Tuning a nanobody against a PucR family regulator

The target, from a PucR family transcriptional regulator of an Actinomycetales bacterium: MTFEDLPKNFITLPITTPGLAPDLVDLFFRETDRAADSLLLIPAGEDGIVPRDVGPIVIGGVDWRCPDPERERTLRHLAQLGIPKAIVAFGSERWIAPHVLRRWRDTAATQFTAGGTEVVGVFVANMSEVVDISVGPIPVLRAA

The starting nanobody, which is the binder: EVQLVESGGGLVQAGGSLRLSCVASGISVALAAIAWYRQPPGNERDWVATIARFGTYYADSVKGRFTVSRDNAKNTLYLQMNSLEPEDTATYYCWDERNDIWGQGTLVTVSS

Folding the sequences together gives this model.
């Protein structure tokens, strides 16, 4: 799906609008992509508006436990796209371990900052939740 | 099957109020991301408001005058429109963003 498939004026609010980022992740991060262990990037211009002629960028089949150079290369390639502002999300049908999520979040912050991209928010999404992990400790699994 | 049916449109004088309904079947409005759009005569559909999982969002032209709400017991969304202006004249549609399903629309005419 590209943003061209949406009704006109659908995304007329900046992605920095309070509360909007998790709703955009929930909307655009399809369950099939989350189940496929995907990285989601929602791009926006300097004004924070998502361009109509592009869609969210999804990279499926991510090995969250890959060696550091592979993680760094993946995120550096995205950071080199010249995107002014972005939302980043990691998707899986089950929990990704907190220390693994921390590595991906921190590498994304480093690579996107080096590439000139403002990361508006970082999220993890599974089949039932979208959780903001932008700052601070990554939540541990809740006991049932 | 997912279906959306709008109702509540009609003729109203400027400054008046209307409440539109969007009755859903085949989905739960409690969990859905549903938007209101409007199509003025001879124009394209314009976004009005969205009620999503975590928040509710309004176009600048209606902010402060229009309110979206849910009634989960009736599986219905409402658009409360206050302080109506002639420029609000349009056919109003609800749209289920996740399933790409539109209602048939309800006409609102605001007379000066």
């Amino acid at each position: 799906m590209t943003f061209e498939d949406l009704p006109k004026n659908f995304i007329t609010l900046p992605i920095t609008t309070p509360g909007l980022a998790p709703d955009l992740v929930d909307l655009f991060f399809r369950e099939t992509d989350r189940a496929a262990d995907s990285l989601l990037l929602i791009p926006a211009g300097e004004d924070g508006i998502v361009p109509r002629d592009v869609g969210p960028i999804v990279i499926g089949g991510v090995d969250w436990r890959c060696p550091d150079p592979e993680r760094e290369r993946t995120l550096r390639h995205l950071a080199q796209l010249g995107i002014p502002k972005a939302i980043v999300a990691f998707g899986s049908e089950r929990w990704i371990a907190p220390h693994v999520l921390r590595r991906w979040r921190d590498t994304a912050a480093t690579q996107f900052t080096a590439g000139g991209t403002e990361v508006v928010g970082v999220f993890v999404a599974n089949m039932s939740e979208v959780v903001d992990i932008s700052v601070g400790p990554i939540p541990v699994l809740r006991a049932a | 099957e997912v279906q959306l049916v709008e109702s509540g449109g009609g003729l109203v004088q400027a400054g008046g109020s209307l409440r539109l309904s969007c009755v859903a079947s085949g989905i739960s409005v409690a969990l859905a991301a549903i938007a209101w759009y409007r199509q003025p005569p001879g124009n394209e559909r314009d976004w009005v408001a969205t009620i999503a999982r975590f928040g509710t969002y309004y176009a600048d032209s209606v902010k402060g005058r229009f309110t979206v709400s849910r009634d989960n017991a009736k599986n219905t969304l409402y658009l409360q429109m206050n302080s109506l202006e002639p420029e609000d004249t349009a056919t109003y549609y609800c749209w289920d963003e996740r399933n790409d399903i539109w209602g048939q629309g309800t006409l609102v005419t605001v007379s000066s």

The site combines a helical patch of the target, including Asp23, Asp26 and Leu27, with nearby residues such as Pro7, Phe10, Leu13 and Gly19. The binder's CDR2 gathers around Asp23, its CDR3 reaches Phe10, Asp26 and Leu27, and its framework meets Pro7 through Asn9. All structures and binding outcomes here come from computation, and none is measured.

Numbering is sequential along each chain, with no antibody scheme applied. Each candidate makes two swaps in the template, meaning the best binder so far.

Swapping Tyr57 to Phe and Trp95 to Ile is expected to weaken the complex greatly. No reliable pose emerges. In the template, CDR2's Tyr57 lies against the target's Leu13 and Leu20 and hydrogen-bonds to Gly19 and Asp23, while CDR3's Trp95 covers target Pro7 and Phe10. Phe lacks the hydroxyl and Ile the broad ring, and either loss could matter.

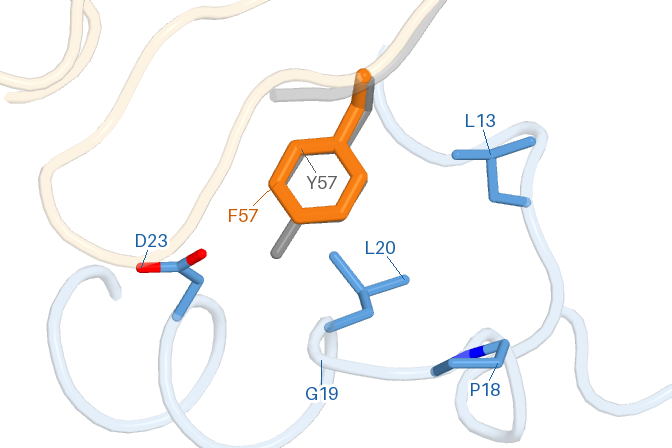
Tyr57 to Phe, overlaid on the template pose near target Leu13, Gly19 and Asp23, with the old side chain gray, the new one orange and target residues blue. Only one of the repeated predictions is pictured each time, with dashes for its possible hydrogen bonds; the description keeps to bonds found in a majority of the models.

The candidate with Ala52 to Ser and Tyr58 to Asn is predicted to bind far worse than the template. Its placement is uncertain. Ala52 rests against the target's Asp23, and Tyr58 only grazes target Leu13; these modest CDR2 contacts do not explain so large a drop.

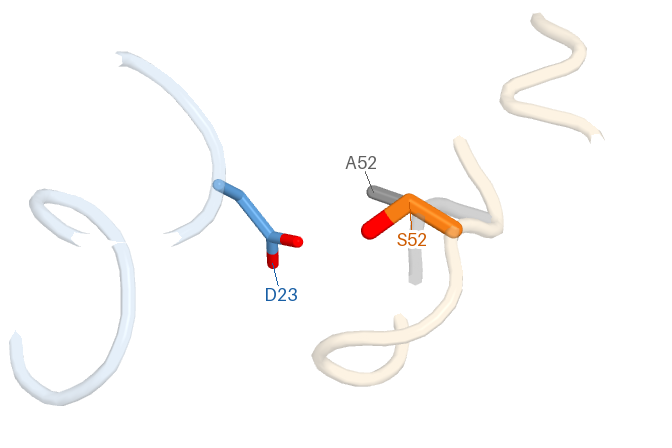
Ala52 to Ser, overlaid on the template pose beside target Asp23.

Carrying Tyr57 to Ala and Glu97 to Gly, the binder is modelled to attach much less firmly. It finds no convincing position. Ala strips away both ring and hydroxyl, while Gly removes the CDR3 side chain that leans on the target's Leu27.

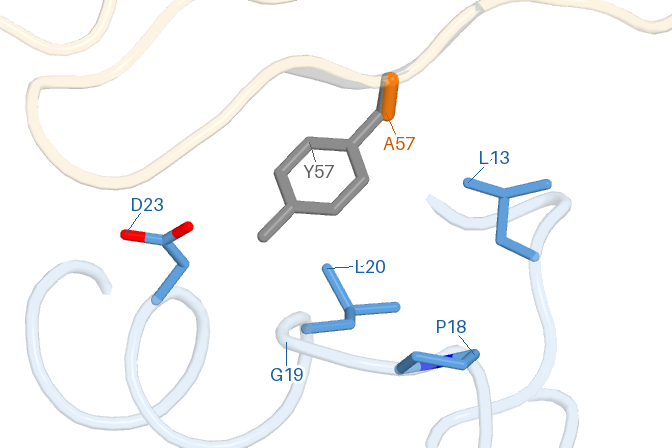
Tyr57 to Ala, overlaid on the template pose near target Leu13, Leu20 and Asp23.

Incorporating Tyr57 to Glu and Trp95 to Leu sharply reduces predicted affinity. The pose is again unresolved. Glu would bring a negative charge toward the target's Asp23, and Leu offers target Pro7 less surface than Trp does.

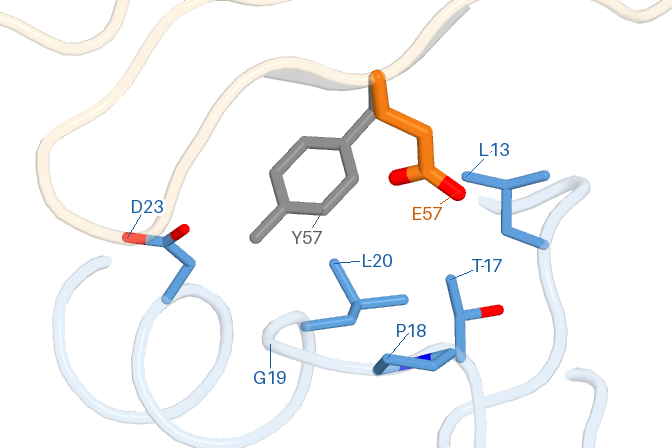
Tyr57 to Glu, overlaid on the template pose near target Gly19, Leu20 and Asp23.

Swapping Phe54 to Tyr and Tyr57 to Phe is expected to leave a much weaker complex. No dependable arrangement appears. The pair adds a hydroxyl where CDR2's Phe54 meets the target's nonpolar Pro22 and Val130, and removes one where hydrogen bonds form, so both polar changes may be misplaced.

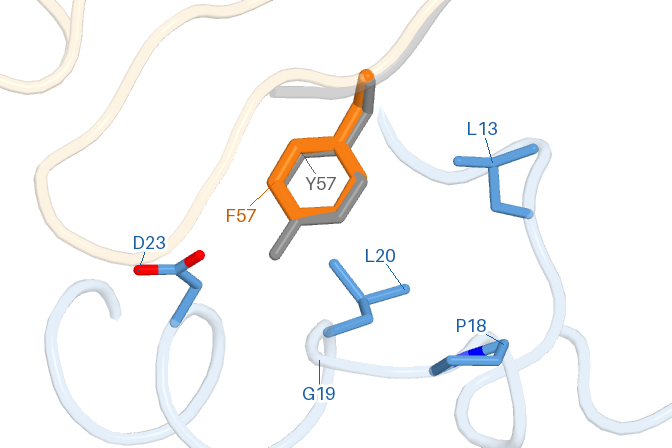
Tyr57 to Phe, overlaid on the template pose near target Leu13, Gly19 and Asp23.

With Glu97 to Leu and Asp100 to Lys, computed binding is better than the template's. Leu97 keeps the contact with the target's Leu27 and adds Asn9 and Phe10, plausibly because a hydrocarbon suits this largely nonpolar patch. Also in CDR3, Lys100 reaches target Met1, where Asp had no steady partner. The pose shifts: binder Trp47 and Thr50 gain target Phe10 and binder Tyr37 bonds to the target's Lys8 backbone, while Trp47 leaves target Leu13 and binder Asp46 loses its bond to target Asn9. The swaps share the credit, and this candidate becomes the template.

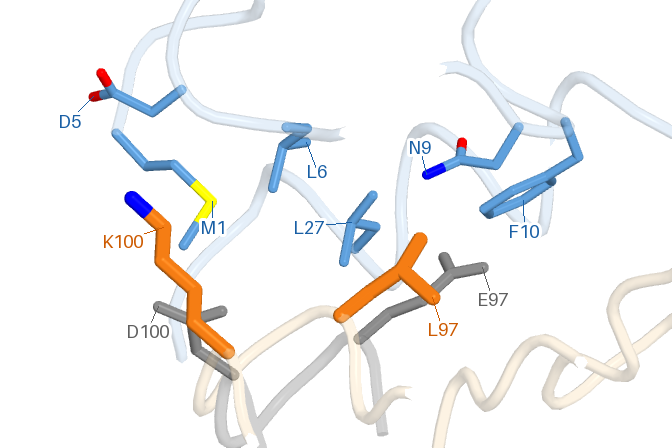
Glu97 to Leu and Asp100 to Lys, with target Met1, Asn9, Phe10 and Leu27.

Carrying Phe54 to Leu and Tyr57 to Trp, the binder is predicted to hold far less firmly. It cannot be placed with confidence. Leu gives up the flat ring against the target's Pro22 and Val130, and Trp may be too bulky for the space by target Phe10 and Leu20.

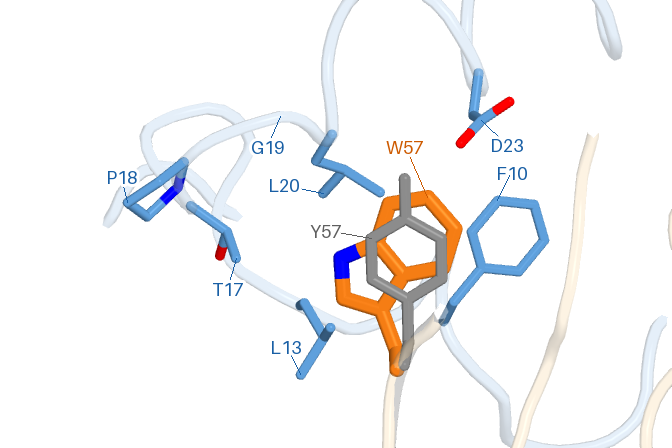
Tyr57 to Trp, overlaid on the template pose near target Phe10, Leu20 and Asp23.

Incorporating Ala52 to Asn and Arg53 to Tyr cuts modelled affinity steeply. No trustworthy pose results. Asn may crowd the spot Ala fills beside the target's Phe10 and Asp23, and Tyr cannot reproduce the salt bridge from CDR2's Arg53 to target Asp26.

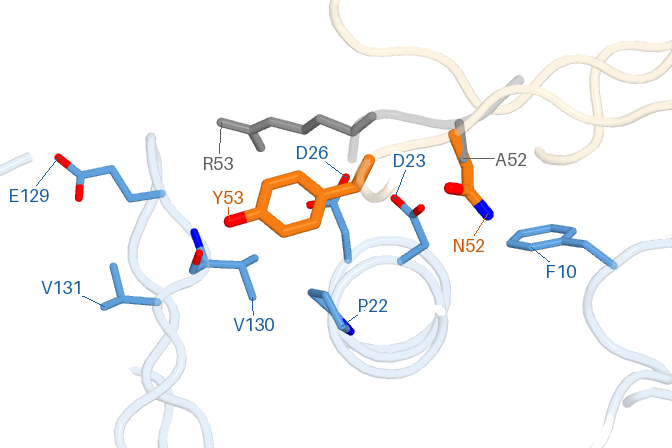
Arg53 to Tyr and Ala52 to Asn, overlaid on the template pose near target Phe10, Asp23 and Asp26.

Swapping Arg53 to Lys and Trp95 to Phe is expected to strengthen the complex greatly. Lys53 preserves the salt bridge to the target's Asp26 and the backbone bond to Asp23. It gives up a bond to target Ser128, but also ends Arg's close approach to target Arg34, which may relieve repulsion between positive charges. Phe95 still covers target Pro7 with a smaller ring. Nearby, binder Phe54 trades target Asp26 for Gly19, and binder Tyr57 gains target Thr17 and a bond to the Leu20 backbone. Neither swap is tested alone, and both pass into the new template.

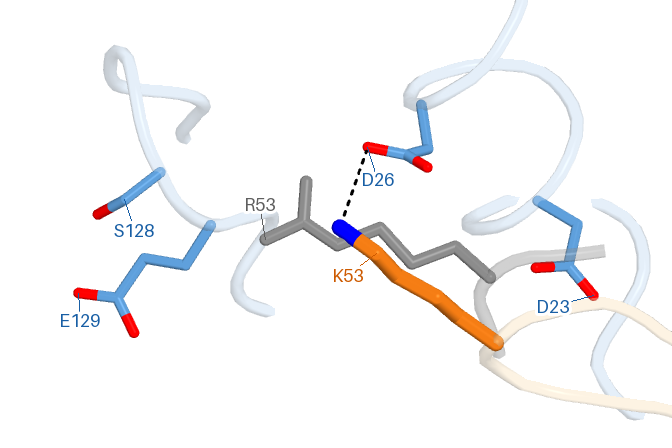
Arg53 to Lys, with target Asp23, Asp26 and Ser128.

The candidate with Lys53 to Tyr and Arg98 to Ile is predicted to bind much worse. Its position on the target is unclear. Lys53 and CDR3's Arg98 both form salt bridges with the target's Asp26, and these neutral replacements can form neither.

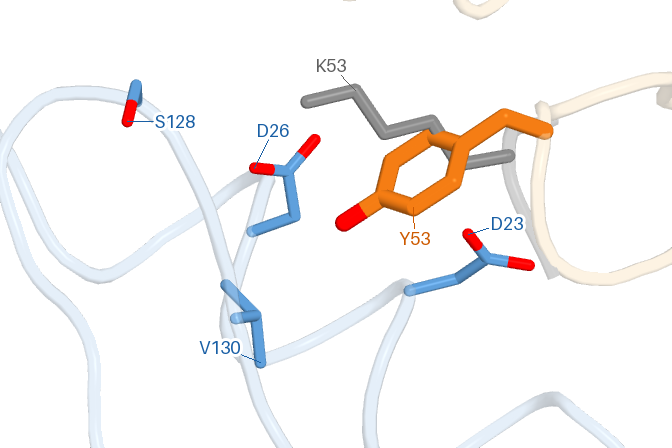
Lys53 to Tyr, overlaid on the template pose near target Asp23 and Asp26.

Carrying Gly55 to Asn and Tyr57 to Gln, the binder is modelled to attach less firmly. In CDR2, Asn55 retains the backbone bond to the target's Asp23 and adds one to Gly19. Gln57 still touches target Phe10 and Leu13 and bonds to the Pro18 backbone, but loses Tyr's bonds to Gly19, Leu20 and Asp23. The gains, including a salt bridge from binder Lys100 to target Asp5, apparently fall short of the losses.

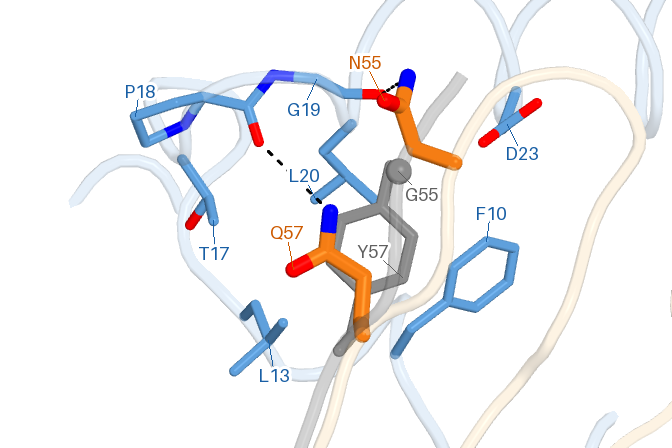
Tyr57 to Gln and Gly55 to Asn, with target Pro18, Gly19, Leu20 and Asp23.

Incorporating Phe54 to His and Leu97 to Trp lowers predicted affinity. His54 adds a hydrogen bond to the target's Asp23 but lets go of Val130. Trp97 keeps target Phe10 and Leu27 and exchanges Asn9 for Ile11, while binder Thr50 loses target Phe10. Lost nonpolar contact or the extra bulk could be responsible.

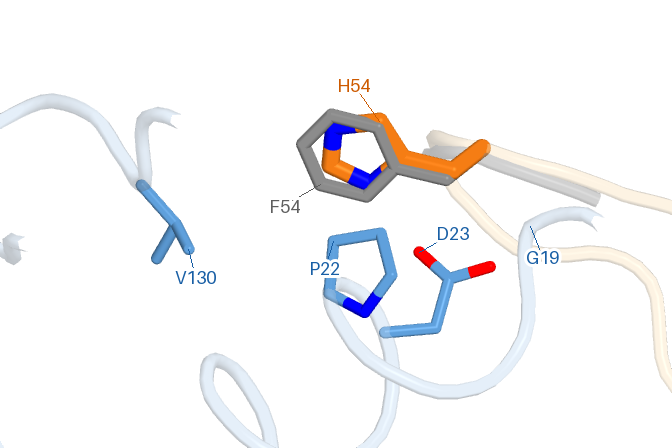
Phe54 to His, with target Pro22, Asp23 and Val130.

Swapping Phe95 to His and Arg98 to Asn is expected to weaken the complex severely. The more polar His95 has no steady hold on the target's Pro7. Asn98, short and neutral, loses both bonds to target Asp26 and merely brushes Leu27, which binder Leu97 also releases. Binder Lys100 pairs with target Asp5, evidently without compensating.

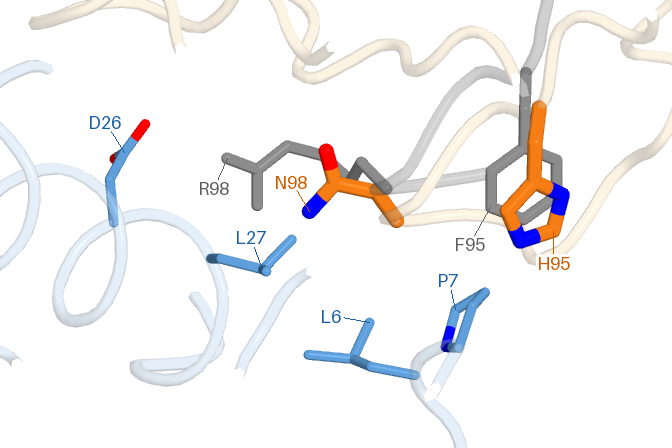
Arg98 to Asn and Phe95 to His, with target Pro7, Asp26 and Leu27.

With Tyr57 to Phe and Leu97 to Glu, computed binding is far worse. The binder shifts, leaving Phe57 against the target's Arg52 and Asp53, and Glu97 against target Thr12. Removing the hydroxyl while returning a charge to the nonpolar patch seems to undo both anchors.

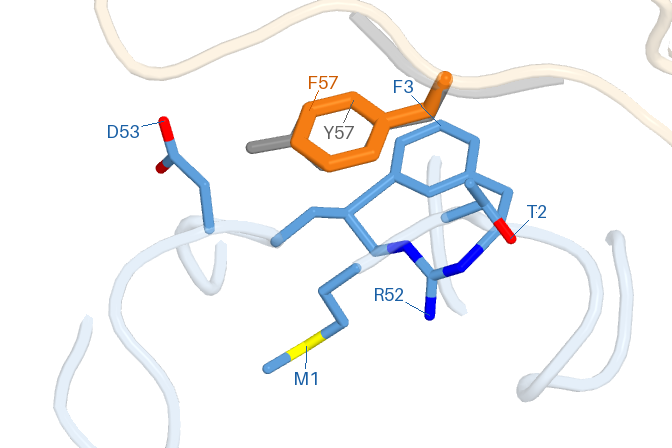
Tyr57 to Phe near target Arg52 and Asp53, with the template overlaid on the new pose.

Carrying Ala52 to Gly and Tyr57 to Leu, the binder is predicted to attach much more loosely. No credible pose is found. Gly removes the methyl against the target's Asp23, and Leu, though nonpolar, cannot supply Tyr's side-chain hydrogen bonds.

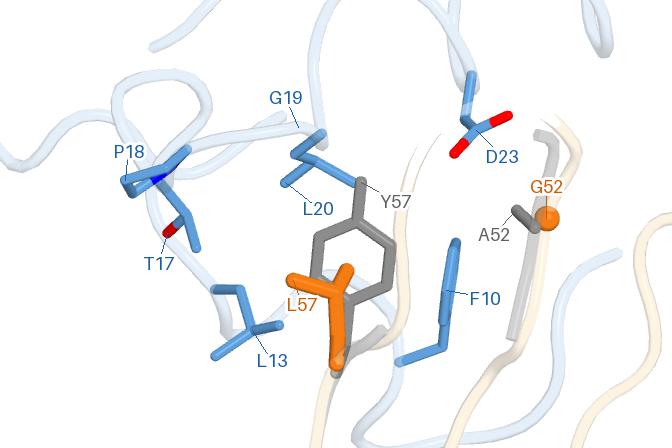
Tyr57 to Leu and Ala52 to Gly, with target Phe10, Leu20 and Asp23.

Incorporating Lys53 to Tyr and Tyr57 to Lys greatly reduces modelled affinity. The binding geometry remains unsettled. One salt bridge to the target's Asp26 is forfeited, and Lys57 would put a charge among target Phe10, Leu13 and Leu20.

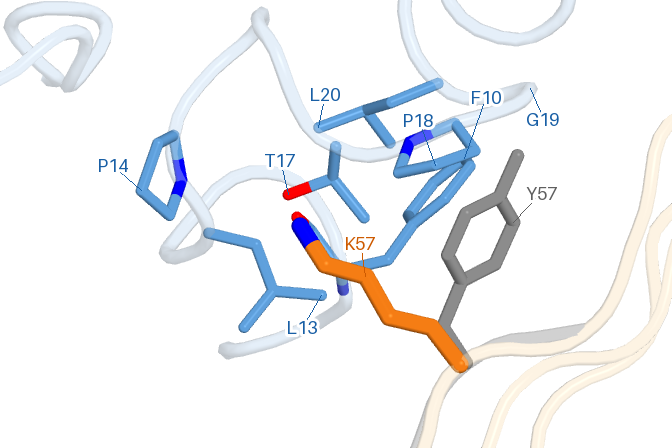
Tyr57 to Lys, overlaid on the template pose near target Phe10, Leu13 and Leu20.

Swapping Thr50 to Glu and Lys100 to Gly is expected to loosen the complex drastically. The model offers no firm placement. Glu would press a charge from CDR2 against the target's Phe10, and Gly has no side chain to continue Lys100's contact, now with target Leu6.

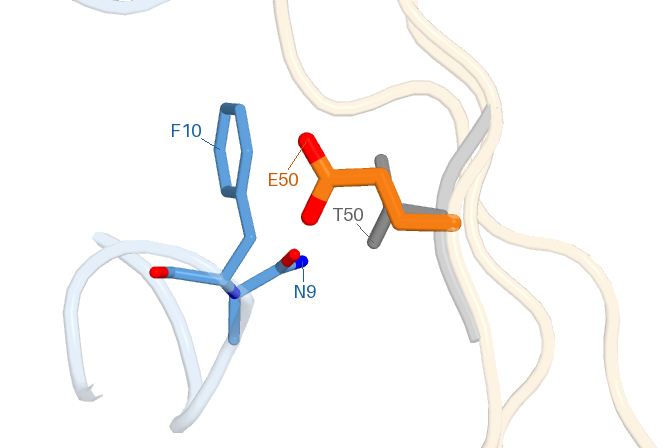
Thr50 to Glu, overlaid on the template pose beside target Asn9 and Phe10.

The candidate with Phe54 to Asn and Lys100 to His is predicted to bind far worse. Like His before it, Asn54 gains a bond to the target's Asp23 but loses Val130, suggesting that nonpolar reach matters more here. His100 only skims target Asp5 and Leu6.

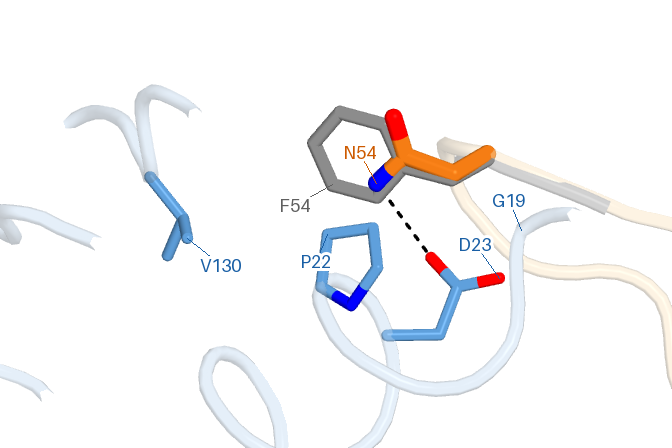
Phe54 to Asn, with target Pro22, Asp23 and Val130.

The best design overall carries Arg53 to Lys, Trp95 to Phe, Glu97 to Leu and Asp100 to Lys. It is predicted to bind far better than the starting nanobody, with a confidently modelled interface.

Its sequence: EVQLVESGGGLVQAGGSLRLSCVASGISVALAAIAWYRQPPGNERDWVATIAKFGTYYADSVKGRFTVSRDNAKNTLYLQMNSLEPEDTATYYCFDLRNKIWGQGTLVTVSS

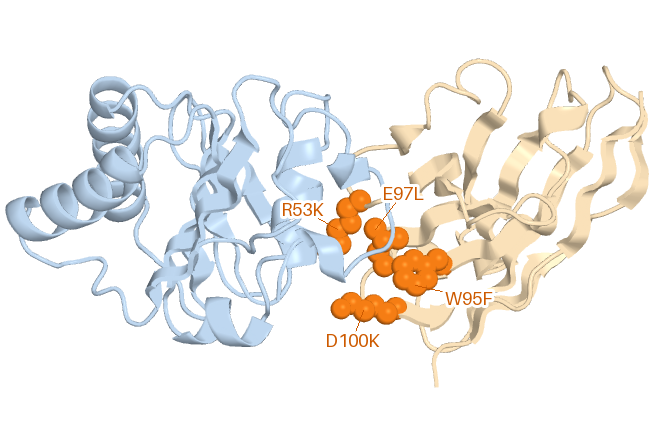
The final complex, with the target pale blue, the binder pale orange and the side chains changed from the start as orange spheres.

Since swaps always come in pairs, each position's preference is an inference. The predictions favor a CDR2 fitted closely around the target's Asp23: small Ala52 and Gly55, Phe54 reaching target Pro22 and Val130, and Tyr57 supplying both a ring and hydrogen bonds. Every candidate that replaces Tyr57 fares worse. They also favor two positive binder residues, Lys53 and Arg98, at the target's Asp26. The nonpolar surface is best served by binder Phe95 on target Pro7, Leu97 between target Phe10 and Leu27, and Lys100's long chain beside target Leu6, supported by framework Tyr37, Trp47 and Trp102. They disfavor charges against the target's Phe10, neutral replacements for the salt bridges to Asp26, and trading nonpolar contact for one extra hydrogen bond.